Designing a minibinder against an Rv0428c-like SH3 domain-containing protein

The target was the histone acetyltransferase Rv0428c-like SH3 domain-containing protein from Actinomycetes, possibly a single domain of it.

Target sequence: MDKPQLPWMAWQPGERVVVRFRDDDGRPTDALGTLLEVAPDHVTVQTKRGDVVVHARTMITGKKVPPPPTFR

Starting binder sequence: MKNFEELDDDEQLRVWSKFTDKVEKKFDERLKKTGKSRAEVLAEVVKIVEKEIEAEDGVVINFNPFWFFFLLN

The two are predicted to dock like this:
């Protein structure tokens, strides 16, 4: 395969991420939340508005976003 | 000056959306105007936009250009 690695496969369930992807209308949109599933063809992100399935072909970019530091 | 990871959820979404919109627009413009590789253009654009976000919003983003996987396509 000539294509780059599947960068989302480095993510694990339970990690917090933000993902930019194209919705059904072709518009870019973002999902911020906790990963529920990580697979070669999709990820599932639990957001404040509900669970979002992001298909790999619609994914534009993403980033790990650890939760804010706790006060200690 | 704050790191991106220190922002609350609403601010992270706002800054993330602004950052990614700017990168995509500037990447398209630069790619058409130069003969540089997609990887070179993307790295330059990410740096430029990170500086803009720092100036405009006081936020530091340390973004790895590799994560714009589909732009490197």
């Amino acid at each position: 395969m000539d294509k780059p690695q599947l960068p989302w496969m480095a993510w694990q369930p339970g990690e917090r991420v933000v993902v930019r992807f194209r919705d059904d209308d072709g518009r870019p949109t973002d999902a911020l939340g906790t990963l529920l599933e990580v697979a070669p063809d999709h990820v599932t992100v639990q957001t404040k508005r509900g669970d979002v399935v992001v298909h790999a072909r619609t994914m534009i970019t993403g980033k790990k976003v650890p939760p804010p530091p706790t006060f200690r | 000056m704050k790191n991106f990871e220190e922002l609350d959820d609403d601010e992270q979404l706002r800054v993330w959306s602004k950052f990614t919109d700017k990168v995509e627009k500037k990447f398209d413009e630069r790619l058409k105007k130069t003969g540089k590789s997609r990887a070179e253009v993307l790295a330059e654009v990410v740096k430029i936009v990170e500086k803009e976000i720092e100036a405009e919003d006081g936020v530091v983003i340390n973004f790895n250009p590799f994560w714009f996987f589909f732009l490197l396509n």

All structures and binding effects described here were computed by a prediction model, and none was measured in a laboratory.

1. W67M, in the binder's C-terminal loop, made predicted binding stronger. Tryptophan had rested against target P7, W8, W11 and G62. Methionine kept P7, W11 and the backbone hydrogen bond to target T61. Nearby, binder I61 reached target K63, while binder F69 met target M59 and formed a backbone hydrogen bond with target I60. A slimmer, flexible nonpolar side chain may have let the loop settle better. This mutant became the best design so far.

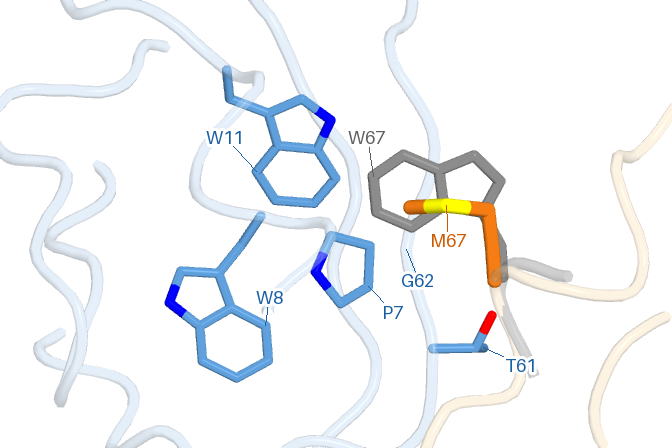
W67M beside target P7, W8, W11, T61 and G62, with the old side chain gray, the new one orange and target residues blue. Each close-up shows one of several predicted models, with close polar atoms joined by dashes; the text goes by what most predictions agree on, which may be fewer bonds.

2. E6F/D9T came out behind in the prediction and was dropped. Binder position 6, in the N-terminal loop, went from no steady contact to grazing target P69. In the first helix, binder D9 had formed a salt bridge with target R16 and leaned on L32, whereas threonine offered R16 only a hydrogen bond. Losing the charge pair was a plausible cause, though neither substitution was tested alone.

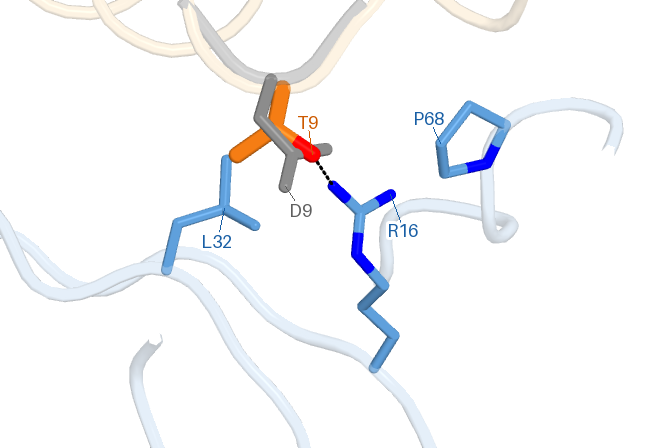
D9T with target R16, L32 and P68.

3. N62H/F66A, both in the C-terminal loop, left predicted binding about the same and was not kept. Histidine made a backbone hydrogen bond to target K63, which asparagine had only brushed. Alanine gave up most of the phenylalanine's contact with target P4, and the backbone bond between binder F69 and target I60 disappeared. The changes may have been minor or may have cancelled.

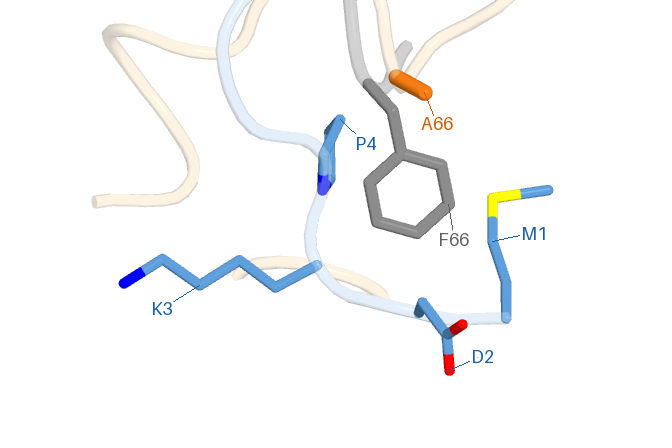
F66A with target M1, D2, K3 and P4.

4. F68Y was a better predicted binder and became the best design so far. Both rings lay against target I60 and T61 from the same loop position, and the added hydroxyl found no steady hydrogen bond. Some contacts elsewhere were even lost, including that of binder F63 with target K63. The contacts did not explain the gain.

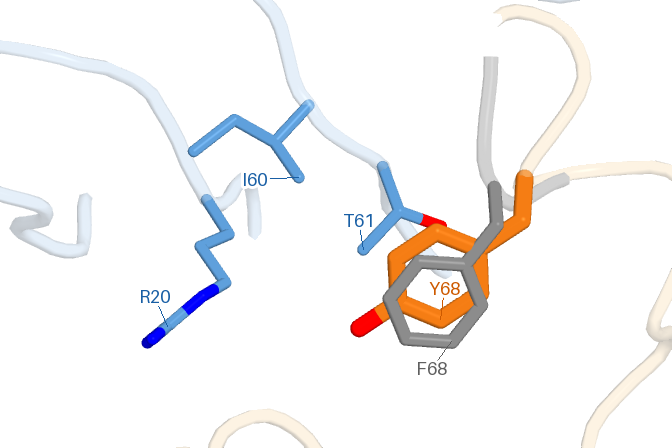
F68Y with target R20, I60 and T61.

5. F66A alone made no real difference to the prediction and was set aside. Removing the ring ended this loop residue's contact with target P4, which suggested that the contact contributed little.

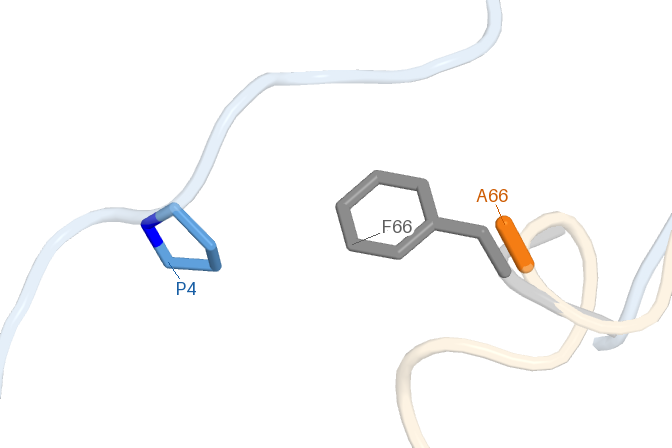
F66A with target P4.

6. With T20W, in the first helix, predicted binding was weaker. Threonine had both touched target R20 and hydrogen-bonded to it. Tryptophan lay against target R20 and T61 but lost that bond. Although binder L13 and S17 gained contacts, binder F4 and I61 came away from target K63. The large ring probably shifted the binder at a site better suited to a small polar group, and T20 stayed.

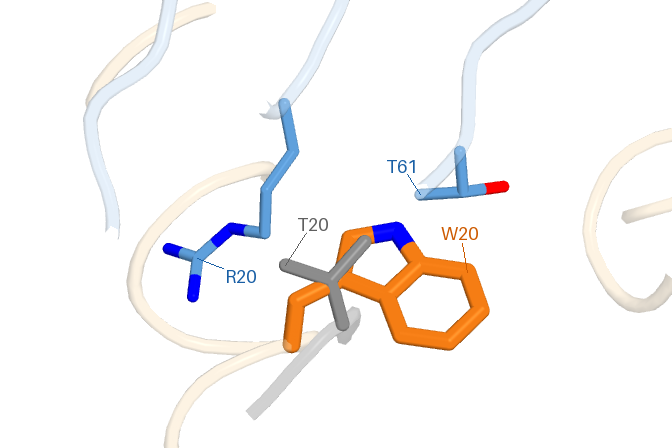
T20W with target R20 and T61.

7. D9S/F70Y was a far poorer predicted binder and was discarded. Serine reduced the helix's salt bridge with target R16 to a hydrogen bond and lost target L32. In the loop, tyrosine lay on target I60, where phenylalanine had met W8 and M59. Binder T20 also lost its bond to target R20, and binder I61 left target K63. The result again hinted that position 9 needed its charge, but tyrosine could have shared the blame.

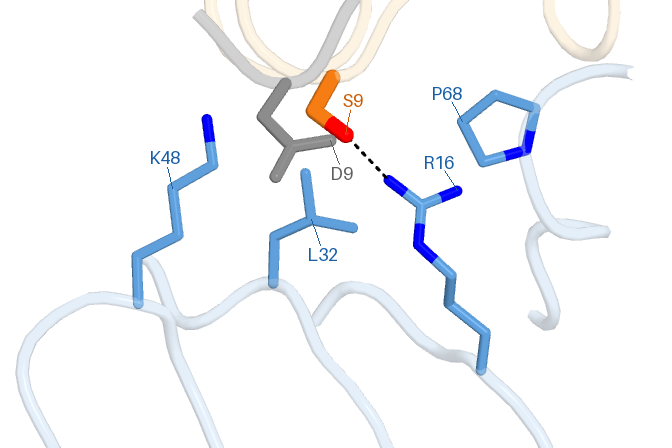
D9S with target R16, L32, K48 and P68.

8. N62H/F70N came out far ahead in the prediction and became the best design so far. Histidine kept the backbone hydrogen bond that binder N62 was by then making to target K63. Asparagine at position 70 only skimmed target M59, abandoning the ring's contacts with W8 and M59. Meanwhile binder F63 settled against target T61 and K63, and binder I61 lost a backbone bond. A smaller residue at 70 may have freed the loop to fit better. N62H had shown no benefit in mutant 3, but that was a different background, so neither substitution could take sole credit.

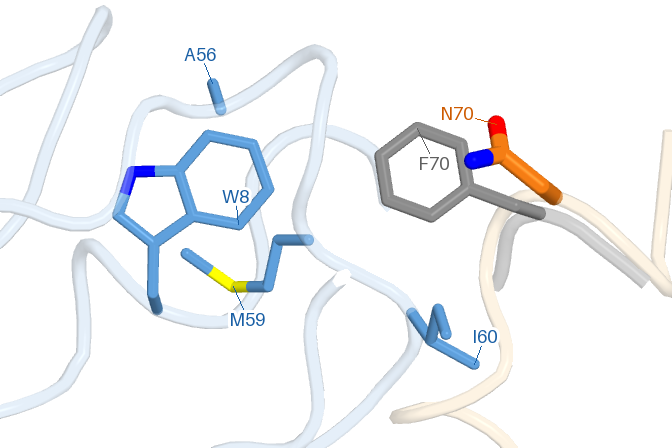
F70N with target W8, A56, M59 and I60.

9. D21K/L72Y weakened predicted binding and was not carried forward. In the first helix, lysine replaced the salt bridge to target R20 with a faint contact between like charges. Near the binder's C-terminus, tyrosine lost the backbone hydrogen bond that leucine had made to target K3. Either loss could have accounted for the result.

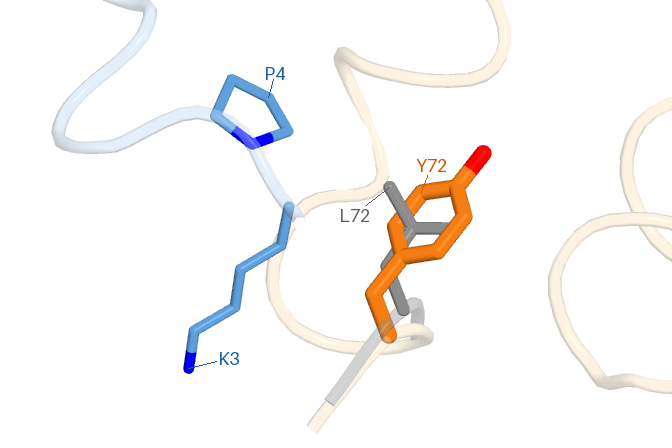
L72Y with target K3 and P4.

10. F66A/F69R also fell behind in the prediction and was dropped. Alanine left target P4 and only grazed P7. Binder F69 had covered a nonpolar patch of target P7, W8 and M59, but arginine turned to target Q5 and hydrogen-bonded to its backbone. A new salt bridge from binder D10 to target K48 did not make up the difference. Because F66A had been neutral on an earlier design, uncovering the patch was the likelier cause.

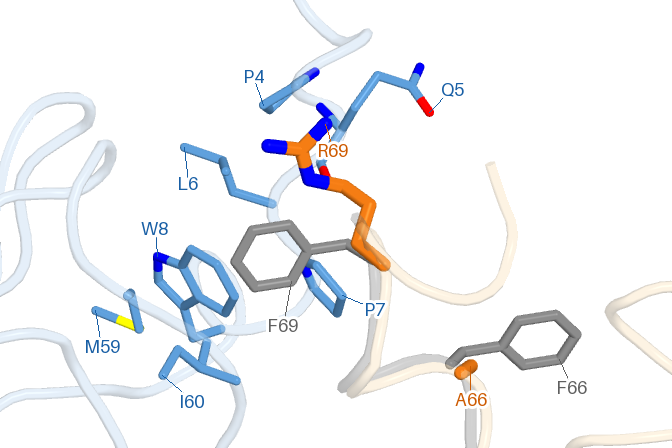
F69R and F66A with target P4, Q5, L6, P7, W8, M59 and I60.

11. N3R was expected neither to help nor to hurt, and was not adopted. Asparagine in the N-terminal loop had made no steady contact, while the longer arginine reached target P69. This extra contact at the edge of the site apparently added little.

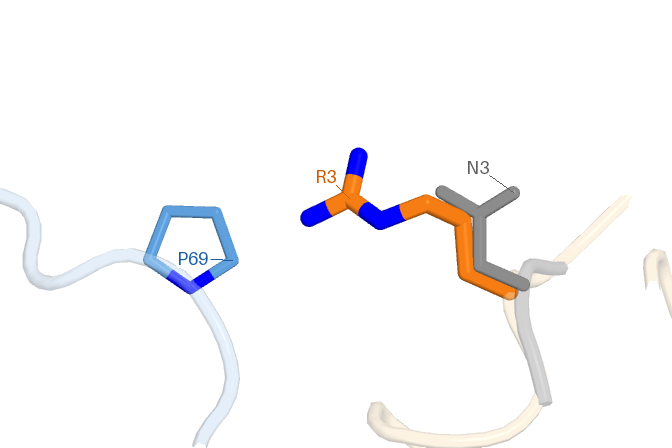
N3R with target P69.

12. E6D/S17R came out about level in the prediction and was left aside. The shorter acid in the N-terminal loop still only brushed the target, now at P69 as well as P68. In the first helix, serine had been in slight contact with target R20 and D30, and arginine formed a salt bridge with D30. Despite the matching charges, the pair of substitutions brought no net gain.

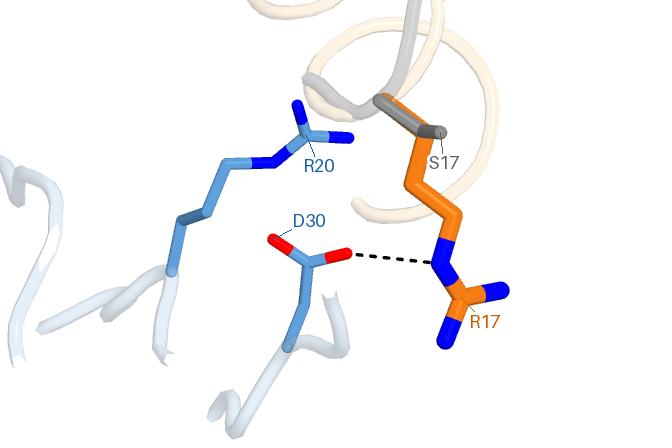
S17R with target R20 and D30.

13. L72W made predicted binding much weaker and was rejected. The backbone hydrogen bond to target K3 vanished, tryptophan found no steady contact, and binder F63 lost target K63. A backbone bond needs no particular side chain, so the bulky ring probably acted by displacing the binder's tail. Tyrosine had lost the same bond in mutant 9.

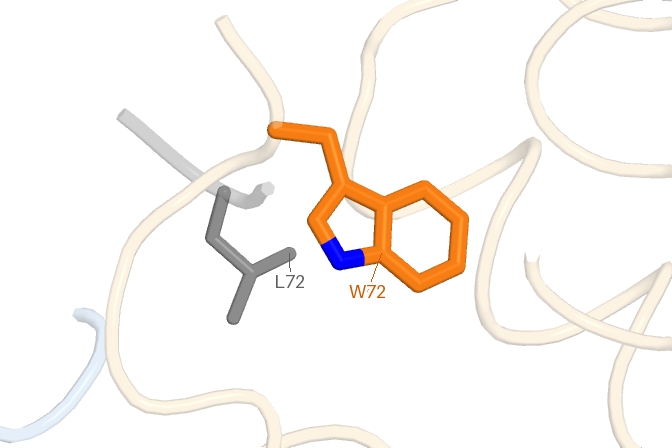
L72W, with the old binder laid onto the new pose and no target residue near enough to draw.

14. D9I/W16Y, both in the first helix, finished far behind in the prediction and was discarded. The model could not place this mutant reliably, so its contacts were unknown. Binder D9 had formed salt bridges with target R16 and K48, which isoleucine could not do. Binder W16 had spanned target V18, R20, D30, T61, G62 and K63 and hydrogen-bonded to D30, a surface that tyrosine's smaller ring might not have filled. The two effects could not be separated.

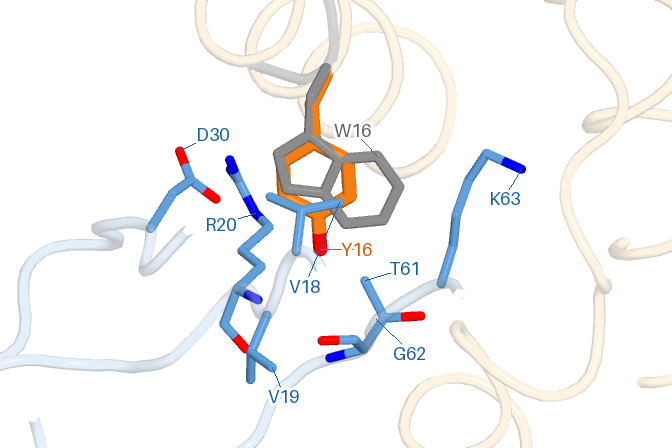
W16Y laid onto the earlier design's pose, with target V18, V19, R20, D30, T61, G62 and K63.

15. F63Y, in the C-terminal loop, was a poorer predicted binder, so phenylalanine stayed. Its ring had nestled against target T61 and K63. Tyrosine exchanged that fit for a hydrogen bond to T61, and binder E5 gained a salt bridge with target K63. The close nonpolar fit seemed to be worth more than these polar contacts.

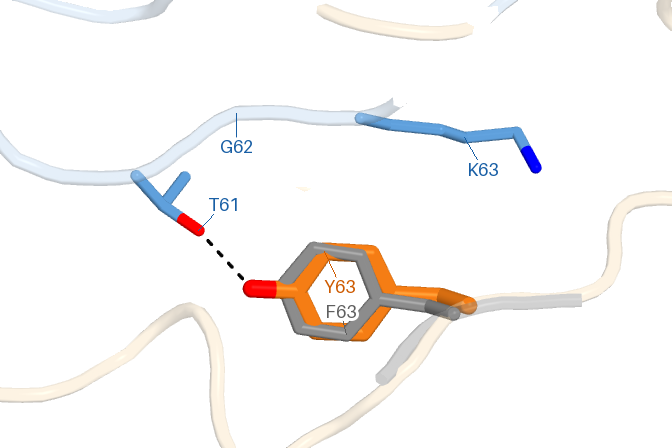
F63Y with target T61, G62 and K63.

16. S17R alone left predicted binding essentially unchanged and was not kept. Arginine again reached from the helix to form a salt bridge with target D30, while binder F63 lost contact with target T61. That loss, or the cost of stripping water from the charges, may have offset the bridge.

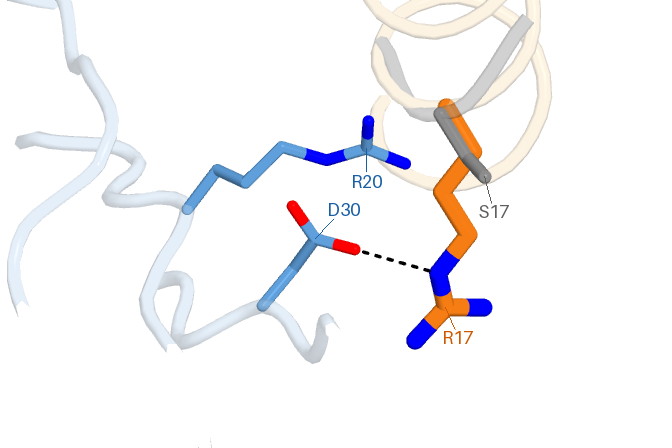
S17R with target R20 and D30.

17. For S17R/K47R the prediction was again about even, and neither substitution was retained. The salt bridge to target D30 returned, as did the loss of contact between binder F63 and target T61. Position 47, in the second helix, made no steady target contact as either lysine or arginine.

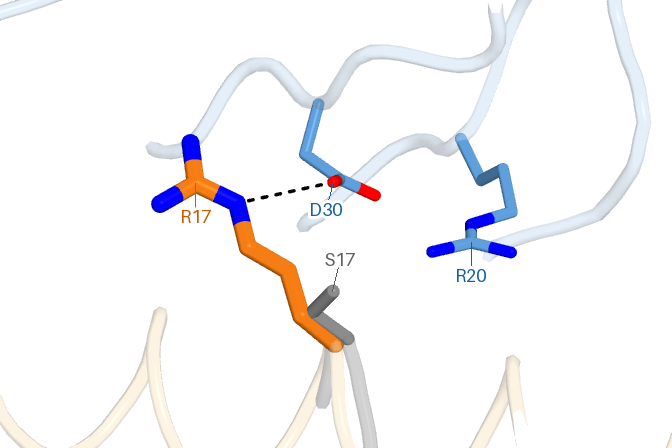
S17R with target R20 and D30.

The best design overall was mutant 8, carrying N62H/W67M/F68Y/F70N. Its predicted binding was far stronger than that of the starting design, and its interface was modelled with confidence.

Final binder sequence: MKNFEELDDDEQLRVWSKFTDKVEKKFDERLKKTGKSRAEVLAEVVKIVEKEIEAEDGVVIHFNPFMYFNLLN

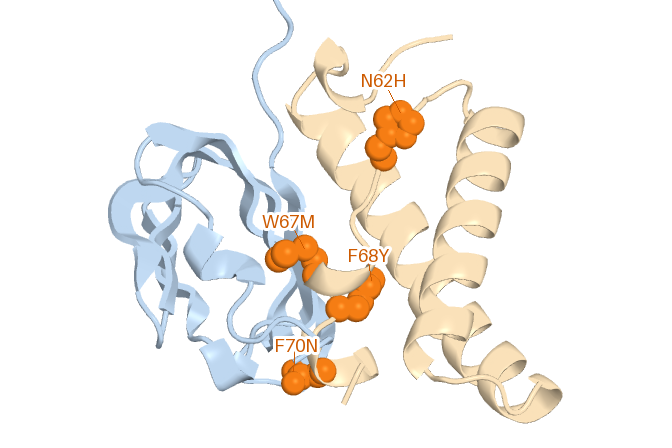
The whole final complex, with the target pale blue, the binder pale orange and the side chains that differ from the start as orange spheres.

The predictions favored a binder that met this target with both a helix and a loop. On the helix, they favored an acid at binder position 9 facing target R16 and K48, tryptophan at 16 across the target's strands, and small polar T20 with acidic D21 facing target R20. The evidence for positions 9, 16 and 21 came only from paired substitutions.

In the loop, they favored phenylalanine at binder position 63 against target T61 and K63, flexible methionine at 67 against target P7 and W11, tyrosine at 68 against target I60 and T61, and a nonpolar ring at 69 over target P7, W8 and M59. Histidine at 62 and small polar asparagine at 70 were favored as a pair, and leucine at 72 preserved the backbone bond to target K3.

The changes to avoid, according to the predictions, were bulky rings at binder positions 20 and 72, a hydroxyl at 63, and probably a charge at 69 or the loss of the acids at 9 and 21. The substitutions tried at 3, 17, 47 and 66 made little predicted difference, even when they added a contact.